# Mutations in a minibinder against a bacterial heme NO-binding domain

The binder covers a stretch of loops and the adjoining helical surface on a bacterial heme NO-binding domain-containing protein. This surface mixes glutamate side chains with nonpolar residues and exposed backbone. The starting design has 71 residues and folds into three helices. All structures and outcomes here are computed predictions, not measurements, and real binding may differ.

Target sequence: MKGLIFNLLEEFLTARCGEKEYELILADCQLITAEPSLMVGPGSYPDQDFTAIVASAANRLSLSPGELLREVGRALIPLLASRYPQFFSPSKHPREFFSTLNFIHHLEVKKLYKDAELPRFHCENKTDGSLLVSYLSSRGLCHLFSGLIDGVADHYQTPLSQRQLACLGDGQPECLFEISFDDSA

Starting binder sequence: QDYRGMTRRQLLAAQAEYYEQAREVKTEPEVAEARRALAMIERKLRNNDGFSPERRRFLEALKEILEEFLR

Here is the predicted structure of the unmutated complex.
């Protein structure tokens, strides 16, 4: 997991529950990293530490880890758009954003983080106007991606609804979402 | 770079090296991230006096690294 994602998680949790509660969240974790704050953005840190912080935060906030991951994913979009507007400016609609996500993400992220391991997305337009998006990552964070979909809708000011059609179990990290846009006008 | 399994001292040294190399060609995103990090450290040190001595020393040392990068 890139240090950028940990730093954004810290920023979100600090805003959500305050600096003192964030320190208590960390104190409840048995982390691999010796110092879990203010990481080097392009640096690589243990995925297990991300999961541990989310689990601790969810427990203290009386949320399931999935509910918290969805909040985190939604909040990441404005934080990323503020830092890296070039990830978002090529698109004007969520459909366009998701359809080009692999290309834009590889192009722009590789300029900043040349050794990044990027999640894989597949996107398909259905004849009824809905969009199928599958997310395949070694990290298996379907709820985080569900939140990212909400945040993309917020960013482009384009209402959408989403339904998770599949989460392949048994260690399979594929998440399949059906996205419907309410832009019949 | 992979920071997995580093001690506090190794993490500080790696961060100092990262910012020293980045100083030669300061990108706007790097400067913006360093400013955010510095503001966060200052809030933590001002608003929280319950840190372990080791964590406080780490934050103070990192603050100096960031201040030097931004100078």
């Amino acid at each position: 997991m890139k240090g950028l994602i940990f730093n954004l998680l810290e920023e979100f949790l600090t805003a959500r529950c305050g600096e003192k509660e964030y320190e208590l969240i960390l104190a409840d974790c048995q982390l691999i990293t010796a110092e879990p704050s203010l990481m080097v953005g392009p640096g690589s840190y243990p995925d297990q530490d991300f999961t541990a912080i989310v689990a601790s935060a969810a427990n203290r906030l009386s949320l399931s880890p999935g509910e918290l991951l969805r909040e985190v994913g939604r909040a990441l979009i404005p934080l990323l758009a503020s830092r890296y507007p070039q990830f978002f400016s090529p698109s004007k609609h969520p459909r366009e954003f998701f359809s080009t996500l692999n290309f834009i993400h590889h192009l722009e992220v590789k300029k900043l983080y040349k050794d990044a391991e990027l999640p894989r997305f597949h996107c398909e337009n259905k004849t009824d106007g809905s969009l199928l998006v599958s997310y395949l990552s070694s990290r298996g964070l379907c709820h985080l991606f569900s939140g990212l979909i909400d945040g993309v809708a917020d960013h482009y000011q384009t209402p959408l609804s989403q339904r998770q059609l599949a989460c392949l179990g048994d260690g399979q990290p594929e998440c399949l979402f059906e996205i419907s846009f309410d832009d019949s006008a | 770079q992979d920071y997995r399994g580093m001690t506090r001292r190794q993490l500080l040294a790696a961060q100092a090296e990262y910012y020293e190399q980045a100083r030669e060609v300061k990108t706007e995103p790097e400067v913006a991230e360093a400013r955010r990090a510095l503001a966060m450290i200052e809030r933590k040190l001002r608003n929280n006096d319950g840190f372990s001595p080791e964590r406080r020393r780490f934050l103070e040392a990192l603050k100096e690294i960031l201040e030097e990068f931004l100078r």

Each step mutates the best design so far, called the parent, and is compared with it. Mutations always refer to the binder.

## Step 1: A32V

Following A32V, the target is predicted to be bound about as well as by the parent. Neither alanine nor valine at this helix 2 position makes a lasting contact with the target, so the added bulk probably has nothing to act on. Binder R36 gains a hydrogen bond to target S82, with no evident benefit. The starting design remains the parent.

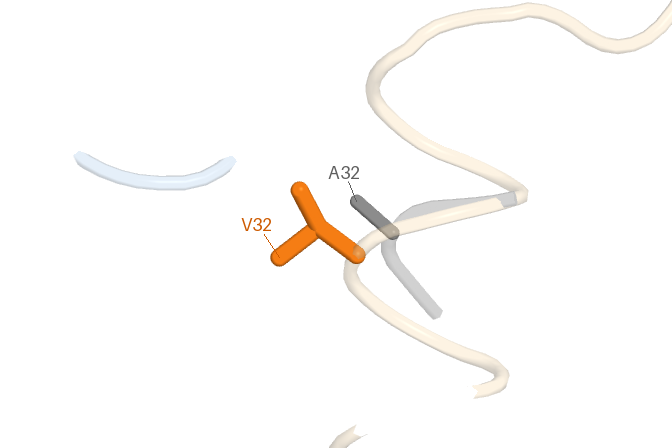
A32V, with the old side chain in gray and the new one in orange; target residues, blue in these close-ups, are too distant to appear here. These views use one predicted model apiece and draw its polar contacts as dashes; some don't hold up in repeat predictions, and the text doesn't count them.

## Step 2: M40R

M40R, compared with the parent, is predicted to enhance affinity for the target. In helix 2, M40 lies against target E10 and L38. Arginine keeps both contacts and adds a salt bridge to target E11. It probably suits the site because its aliphatic stem can pack like methionine while its charged tip pairs with a nearby carboxylate. M40R is carried forward.

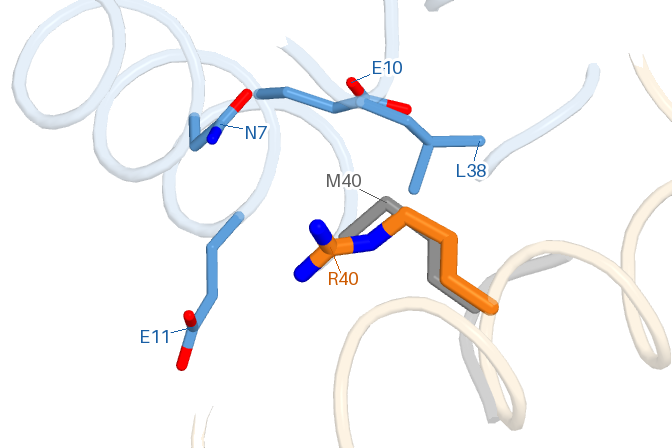
M40R beside target N7, E10, E11 and L38.

## Step 3: R4Y, L11Q and F58I

Together, R4Y, L11Q and F58I are expected to hurt binding severely. In the N-terminal loop, Y4 keeps the arginine's contact with target P46 and adds Y45. In helix 1, L11 rests on target A34 and E35, whereas Q11 hydrogen-bonds to their backbone and touches E35 and L38. In helix 3, the change from F58 to isoleucine shifts packing from target E35 to L38.

Elsewhere, binder Y3 loses target V40, binder R40 loses target L38, and binder R8 loses its hydrogen bond to the backbone of target A34. New contacts, including a salt bridge from binder R40 to target E10, apparently do not compensate. This step cannot assign the loss to one mutation, and the parent is retained.

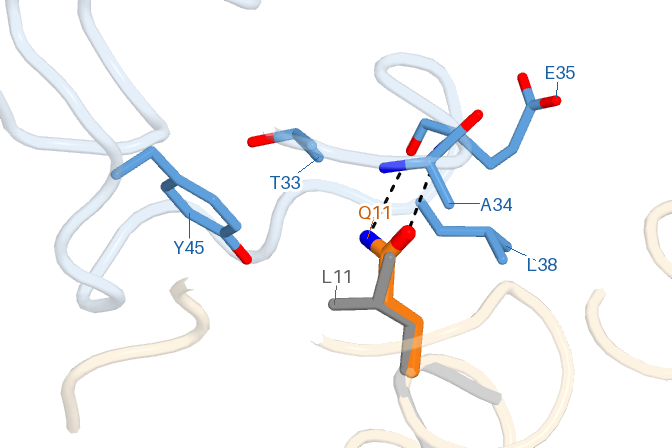
L11Q among target T33, A34, E35, L38 and Y45.

## Step 4: L11M, E33M and R55A

With L11M, E33M and R55A in place, the binder is predicted to fall far short of the parent. The variant has no reliable placement on the target, so only the old contacts can be described. L11 packs against target A34 and E35, and E33 in helix 2 forms a salt bridge with target R83. R55 in helix 3 bridges target E23 and E35 and hydrogen-bonds to S37. Methionine and alanine cannot form these salt bridges, a plausible cause of the decline. None of the mutations is kept.

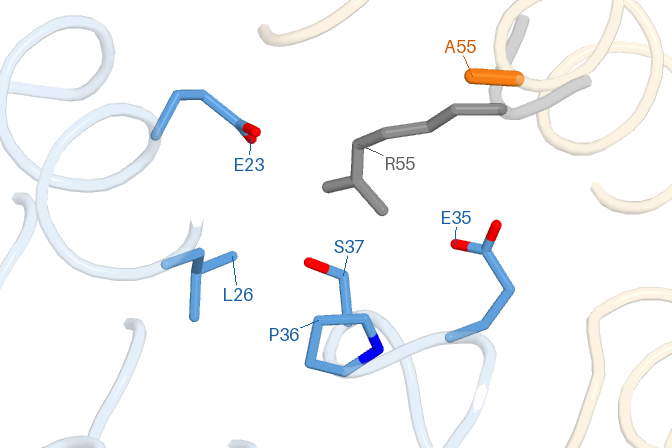
R55A, overlaid on the parent's pose, near target E23, L26, E35, P36 and S37.

## Step 5: Y18Q, N48D and F58L

After Y18Q, N48D and F58L, the target is expected to be bound far more weakly than by the parent. Again the position of the binder is uncertain. In the parent, Y18 in helix 1 covers target V40 and P42, F58 lies against target E35, and the loop residue N48 only grazes target E19 and K20. Removing the aromatic rings may cost packing, and aspartate may add unwelcome charge near target E19, but these effects cannot be separated. The parent stands.

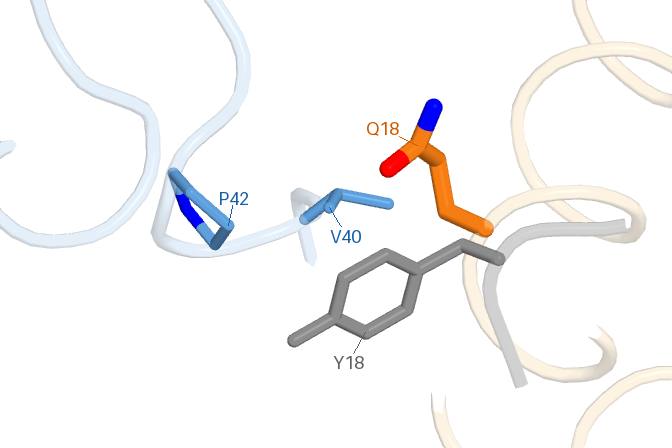
Y18Q, superimposed on the parent's pose, with target V40 and P42.

## Step 6: L62Y

L62Y is predicted to reduce affinity relative to the parent. L62 in helix 3 packs against target L38. Tyrosine keeps this contact and adds a hydrogen bond to the L38 backbone. However, binder Q15 loses its own hydrogen bond to that backbone, along with its contact with target V40. The larger ring seems to displace an existing interaction, so the new bond is no net gain. Leucine is retained.

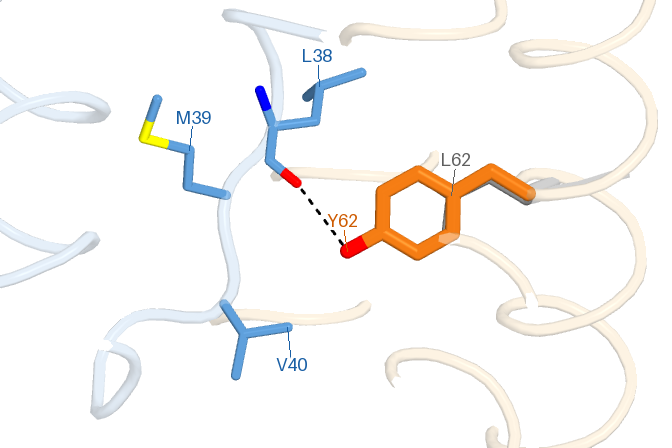
L62Y next to target L38, M39 and V40.

## Step 7: Q1R, K44L and L62M

The combination of Q1R, K44L and L62M is expected to hurt binding. R1 keeps the N-terminal hydrogen bond to target S44, which runs between backbones and needs no particular side chain. K44 in helix 2 forms salt bridges with target E10, E19 and E23, whereas leucine merely touches E23. M62 does not maintain the contact with target L38.

Binder R40 picks up salt bridges to target E10 and E23, but binder L11 and F51 lose their contacts with target A34 and E23, respectively. Lost charge pairing and lost packing may both contribute. The variant is set aside.

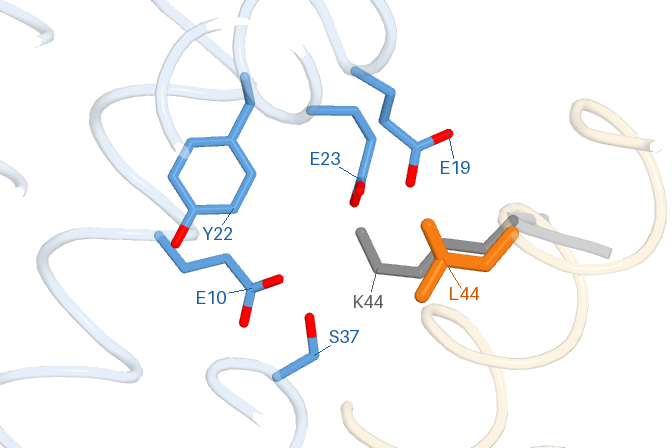
K44L facing target E10, E19, Y22, E23 and S37.

## Step 8: L11D, K44T and R55M

Carrying L11D, K44T and R55M, the binder is predicted to underperform the parent by a wide margin. No dependable binding arrangement emerges. K44T and R55M remove the positive charges that pair with target E10, E19, E23 and E35, while L11D puts a carboxylate where leucine meets target E35. All three plausibly worsen the electrostatic match to this acidic surface, although their shares are unknown. The parent is unchanged.

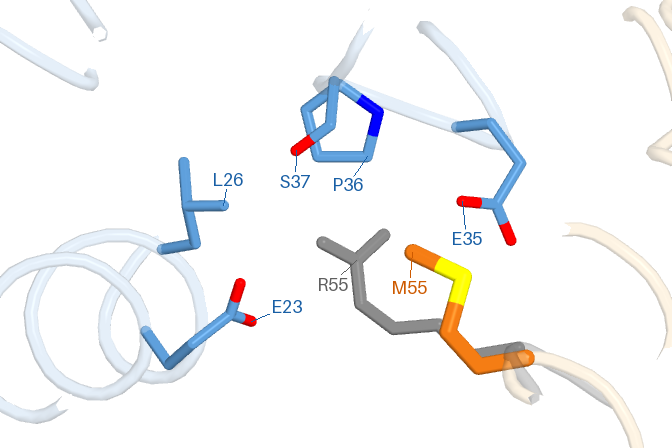
R55M, placed in the parent's pose, near target E23, L26, E35, P36 and S37.

## Step 9: Q1D, R8E and E33D

Following Q1D, R8E and E33D, binding is predicted to be much weaker than with the parent. D1 keeps the backbone hydrogen bond to target S44 and adds a backbone-mediated one to target D115. D33 still forms a salt bridge with target R83, though without the packing of glutamate.

The sharpest change is in helix 1, where R8 pairs with target E35 and hydrogen-bonds to the A34 backbone. E8 does neither and only brushes A34, and binder L11 also loses target E35. The charge reversal is the likeliest cause, but it is not tested alone. These mutations are discarded.

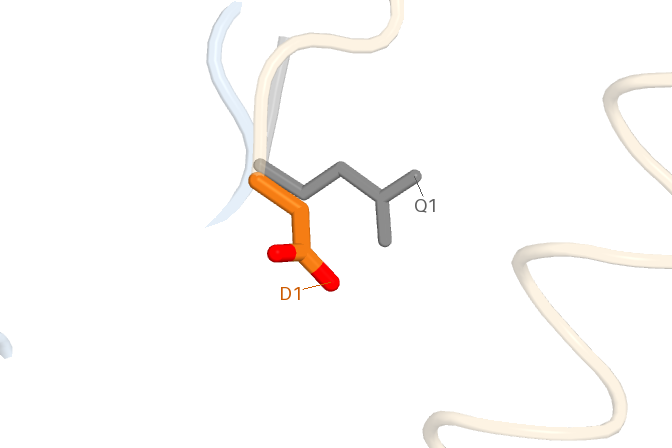
Q1D, with no target residue near enough to be drawn.

## Step 10: R4Y, T7I and K44R

R4Y, T7I and K44R together are predicted to reduce affinity sharply. The variant cannot be positioned with confidence. In the parent, R4 rests on target P46, the loop residue T7 hardly reaches target A34, and K44 engages target E10, E19 and E23. Arginine preserves the charge at position 44, and the old contacts do not explain so large a loss. The parent is kept.

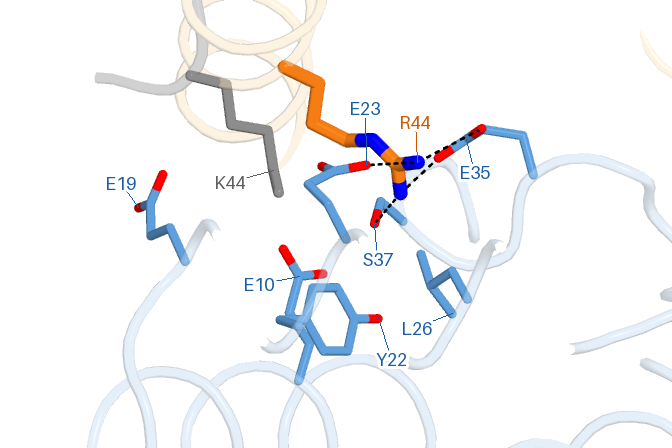
K44R with target E10, E19, Y22, E23, E35 and S37.

## Step 11: Q1N, D2E and K44R

As a group, Q1N, D2E and K44R are expected to hurt binding greatly. The backbone hydrogen bond to target S44 passes from binder position 1 to position 2, and N1 is left only skimming the target loop. R44 keeps the salt bridges to target E10 and E23 and loses E19, while gaining contact with Y22 and a hydrogen bond to S37. Either the shifted N terminus or the altered charge pairing could be responsible. Nothing is carried forward.

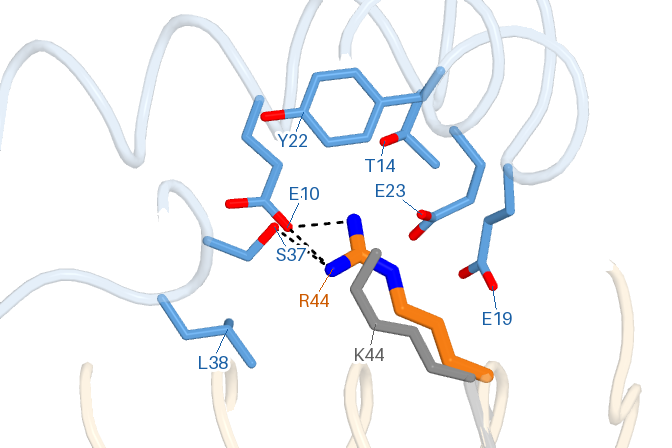
K44R among target E10, E19, Y22, E23, S37 and L38.

## Step 12: K44R

With K44R alone, the binder is predicted to underperform the parent. Arginine retains the salt bridges to target E10, E19 and E23, but packs against E10 and Y22 instead of E19. Binder R43 also gains a salt bridge to target E19. These contacts give no clear reason for the decline; the compact ammonium group of lysine may simply fit the cluster better than a broad guanidinium. K44R may therefore account for part of the larger losses in steps 10 and 11. Lysine stays.

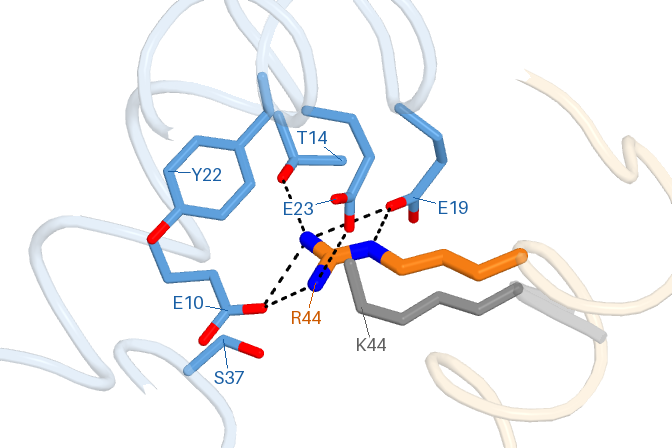
K44R beside target E10, T14, E19, Y22, E23 and S37.

## Step 13: R4Y, M6L and L11Q

After R4Y, M6L and L11Q, the target is predicted to be bound better than by the parent. Y4 packs on target P46 as arginine does, and aromatic rings generally stack well on proline. L6, like the methionine in this loop position, makes only marginal contact with target A34. Q11 gives up packing on target A34, stays against E35 and hydrogen-bonds to its backbone. Binder R8 loses its hydrogen bond to target A34.

No single mutation can be credited, and all three are carried forward. R4Y and L11Q also occur in step 3, which points to F58I as the liability there, although M6L differs between the variants too.

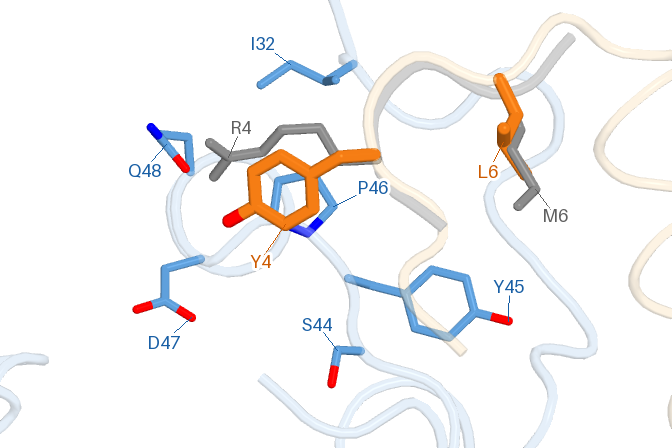
R4Y and M6L near target I32, S44, Y45, P46, D47 and Q48.

## Step 14: R36Y

R36Y, compared with the new parent, is predicted to reduce affinity. R36 in helix 2 packs against target R83 despite their like charges. Tyrosine removes that apparent repulsion, keeps the packing, and both touches and hydrogen-bonds to target E11. Binder K44 loses its packing on target E19, but the contacts otherwise look favorable and leave the result largely unexplained. One possibility is that the positive charge of R36 helps near the target's glutamates. Arginine is retained.

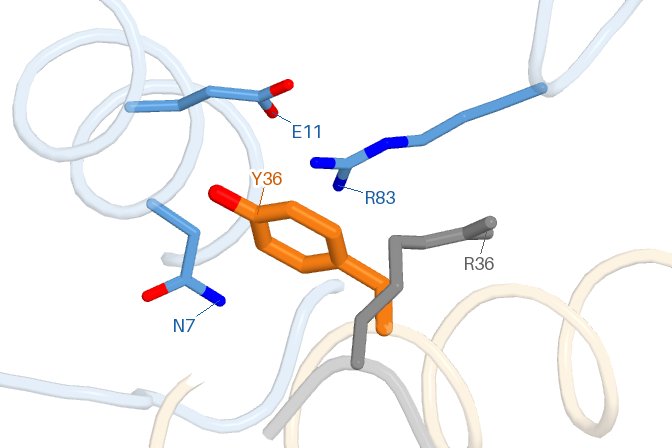
R36Y with target N7, E11 and R83.

## Step 15: Q21I, R36Y and N47E

The set of Q21I, R36Y and N47E is expected to hurt binding. Position 21 in helix 1 has no stable target contact with either side chain. In helix 2, N47 lies at the fringe of target K20, and E47 at the fringe of E19 and K20. Y36 again hydrogen-bonds to target E11 but no longer packs on R83. Binder P29 and R40 gain contacts with target Y84 and T14, respectively. Given step 14, R36Y could account for the decline by itself, and the parent is kept.

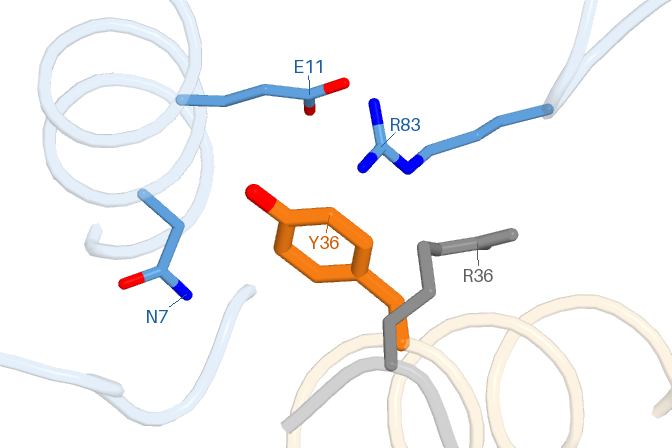
R36Y alongside target N7, E11 and R83.

## The final design

The best design is that of step 13, which carries R4Y, M6L, L11Q and M40R. It is predicted to bind better than the starting design, and its interface is modelled with confidence.

Final binder sequence: QDYYGLTRRQQLAAQAEYYEQAREVKTEPEVAEARRALARIERKLRNNDGFSPERRRFLEALKEILEEFLR

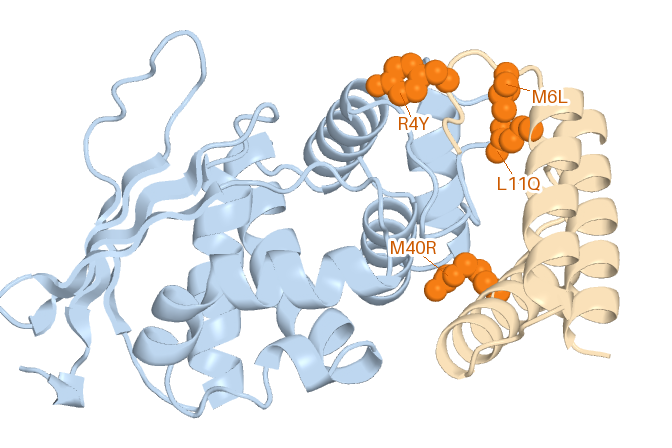
The final complex, with the target in pale blue, the binder in pale orange and the side chains that differ from the start as orange spheres.

## What the predictions favor

Above all, the predictions favor positive charge facing the target's glutamates. At binder position 40, arginine is preferred to methionine. Its partners vary between models, and in the final design it pairs with target E10 and E19 and hydrogen-bonds to T14. At position 44, lysine fares better than arginine against target E10, E19 and E23. Binder R8 and R55 hold target E35, with R55 also reaching E23, while binder E33 complements target R83. Every variant that neutralizes or reverses the charge at position 8, 44 or 55 fares worse, though always in the company of other mutations.

Along the target's loops, the favored design combines aromatic packing with hydrogen bonds to exposed backbone. Binder Y3 and Y18 cover the stretch from target V40 to Y45, Y4 rests on target P46, and F58 lies against target E35. Binder I41 and L62 supply aliphatic packing on target L38. Binder Q11 and Q15 bond to the backbone of target E35 and L38, respectively, and the binder's N-terminal backbone pairs with target S44.

Tyrosine at position 36 or 62 is disfavored despite the hydrogen bond it adds. Replacing F58 with an aliphatic residue and placing acids near target E35 also look risky, on evidence from combined mutations.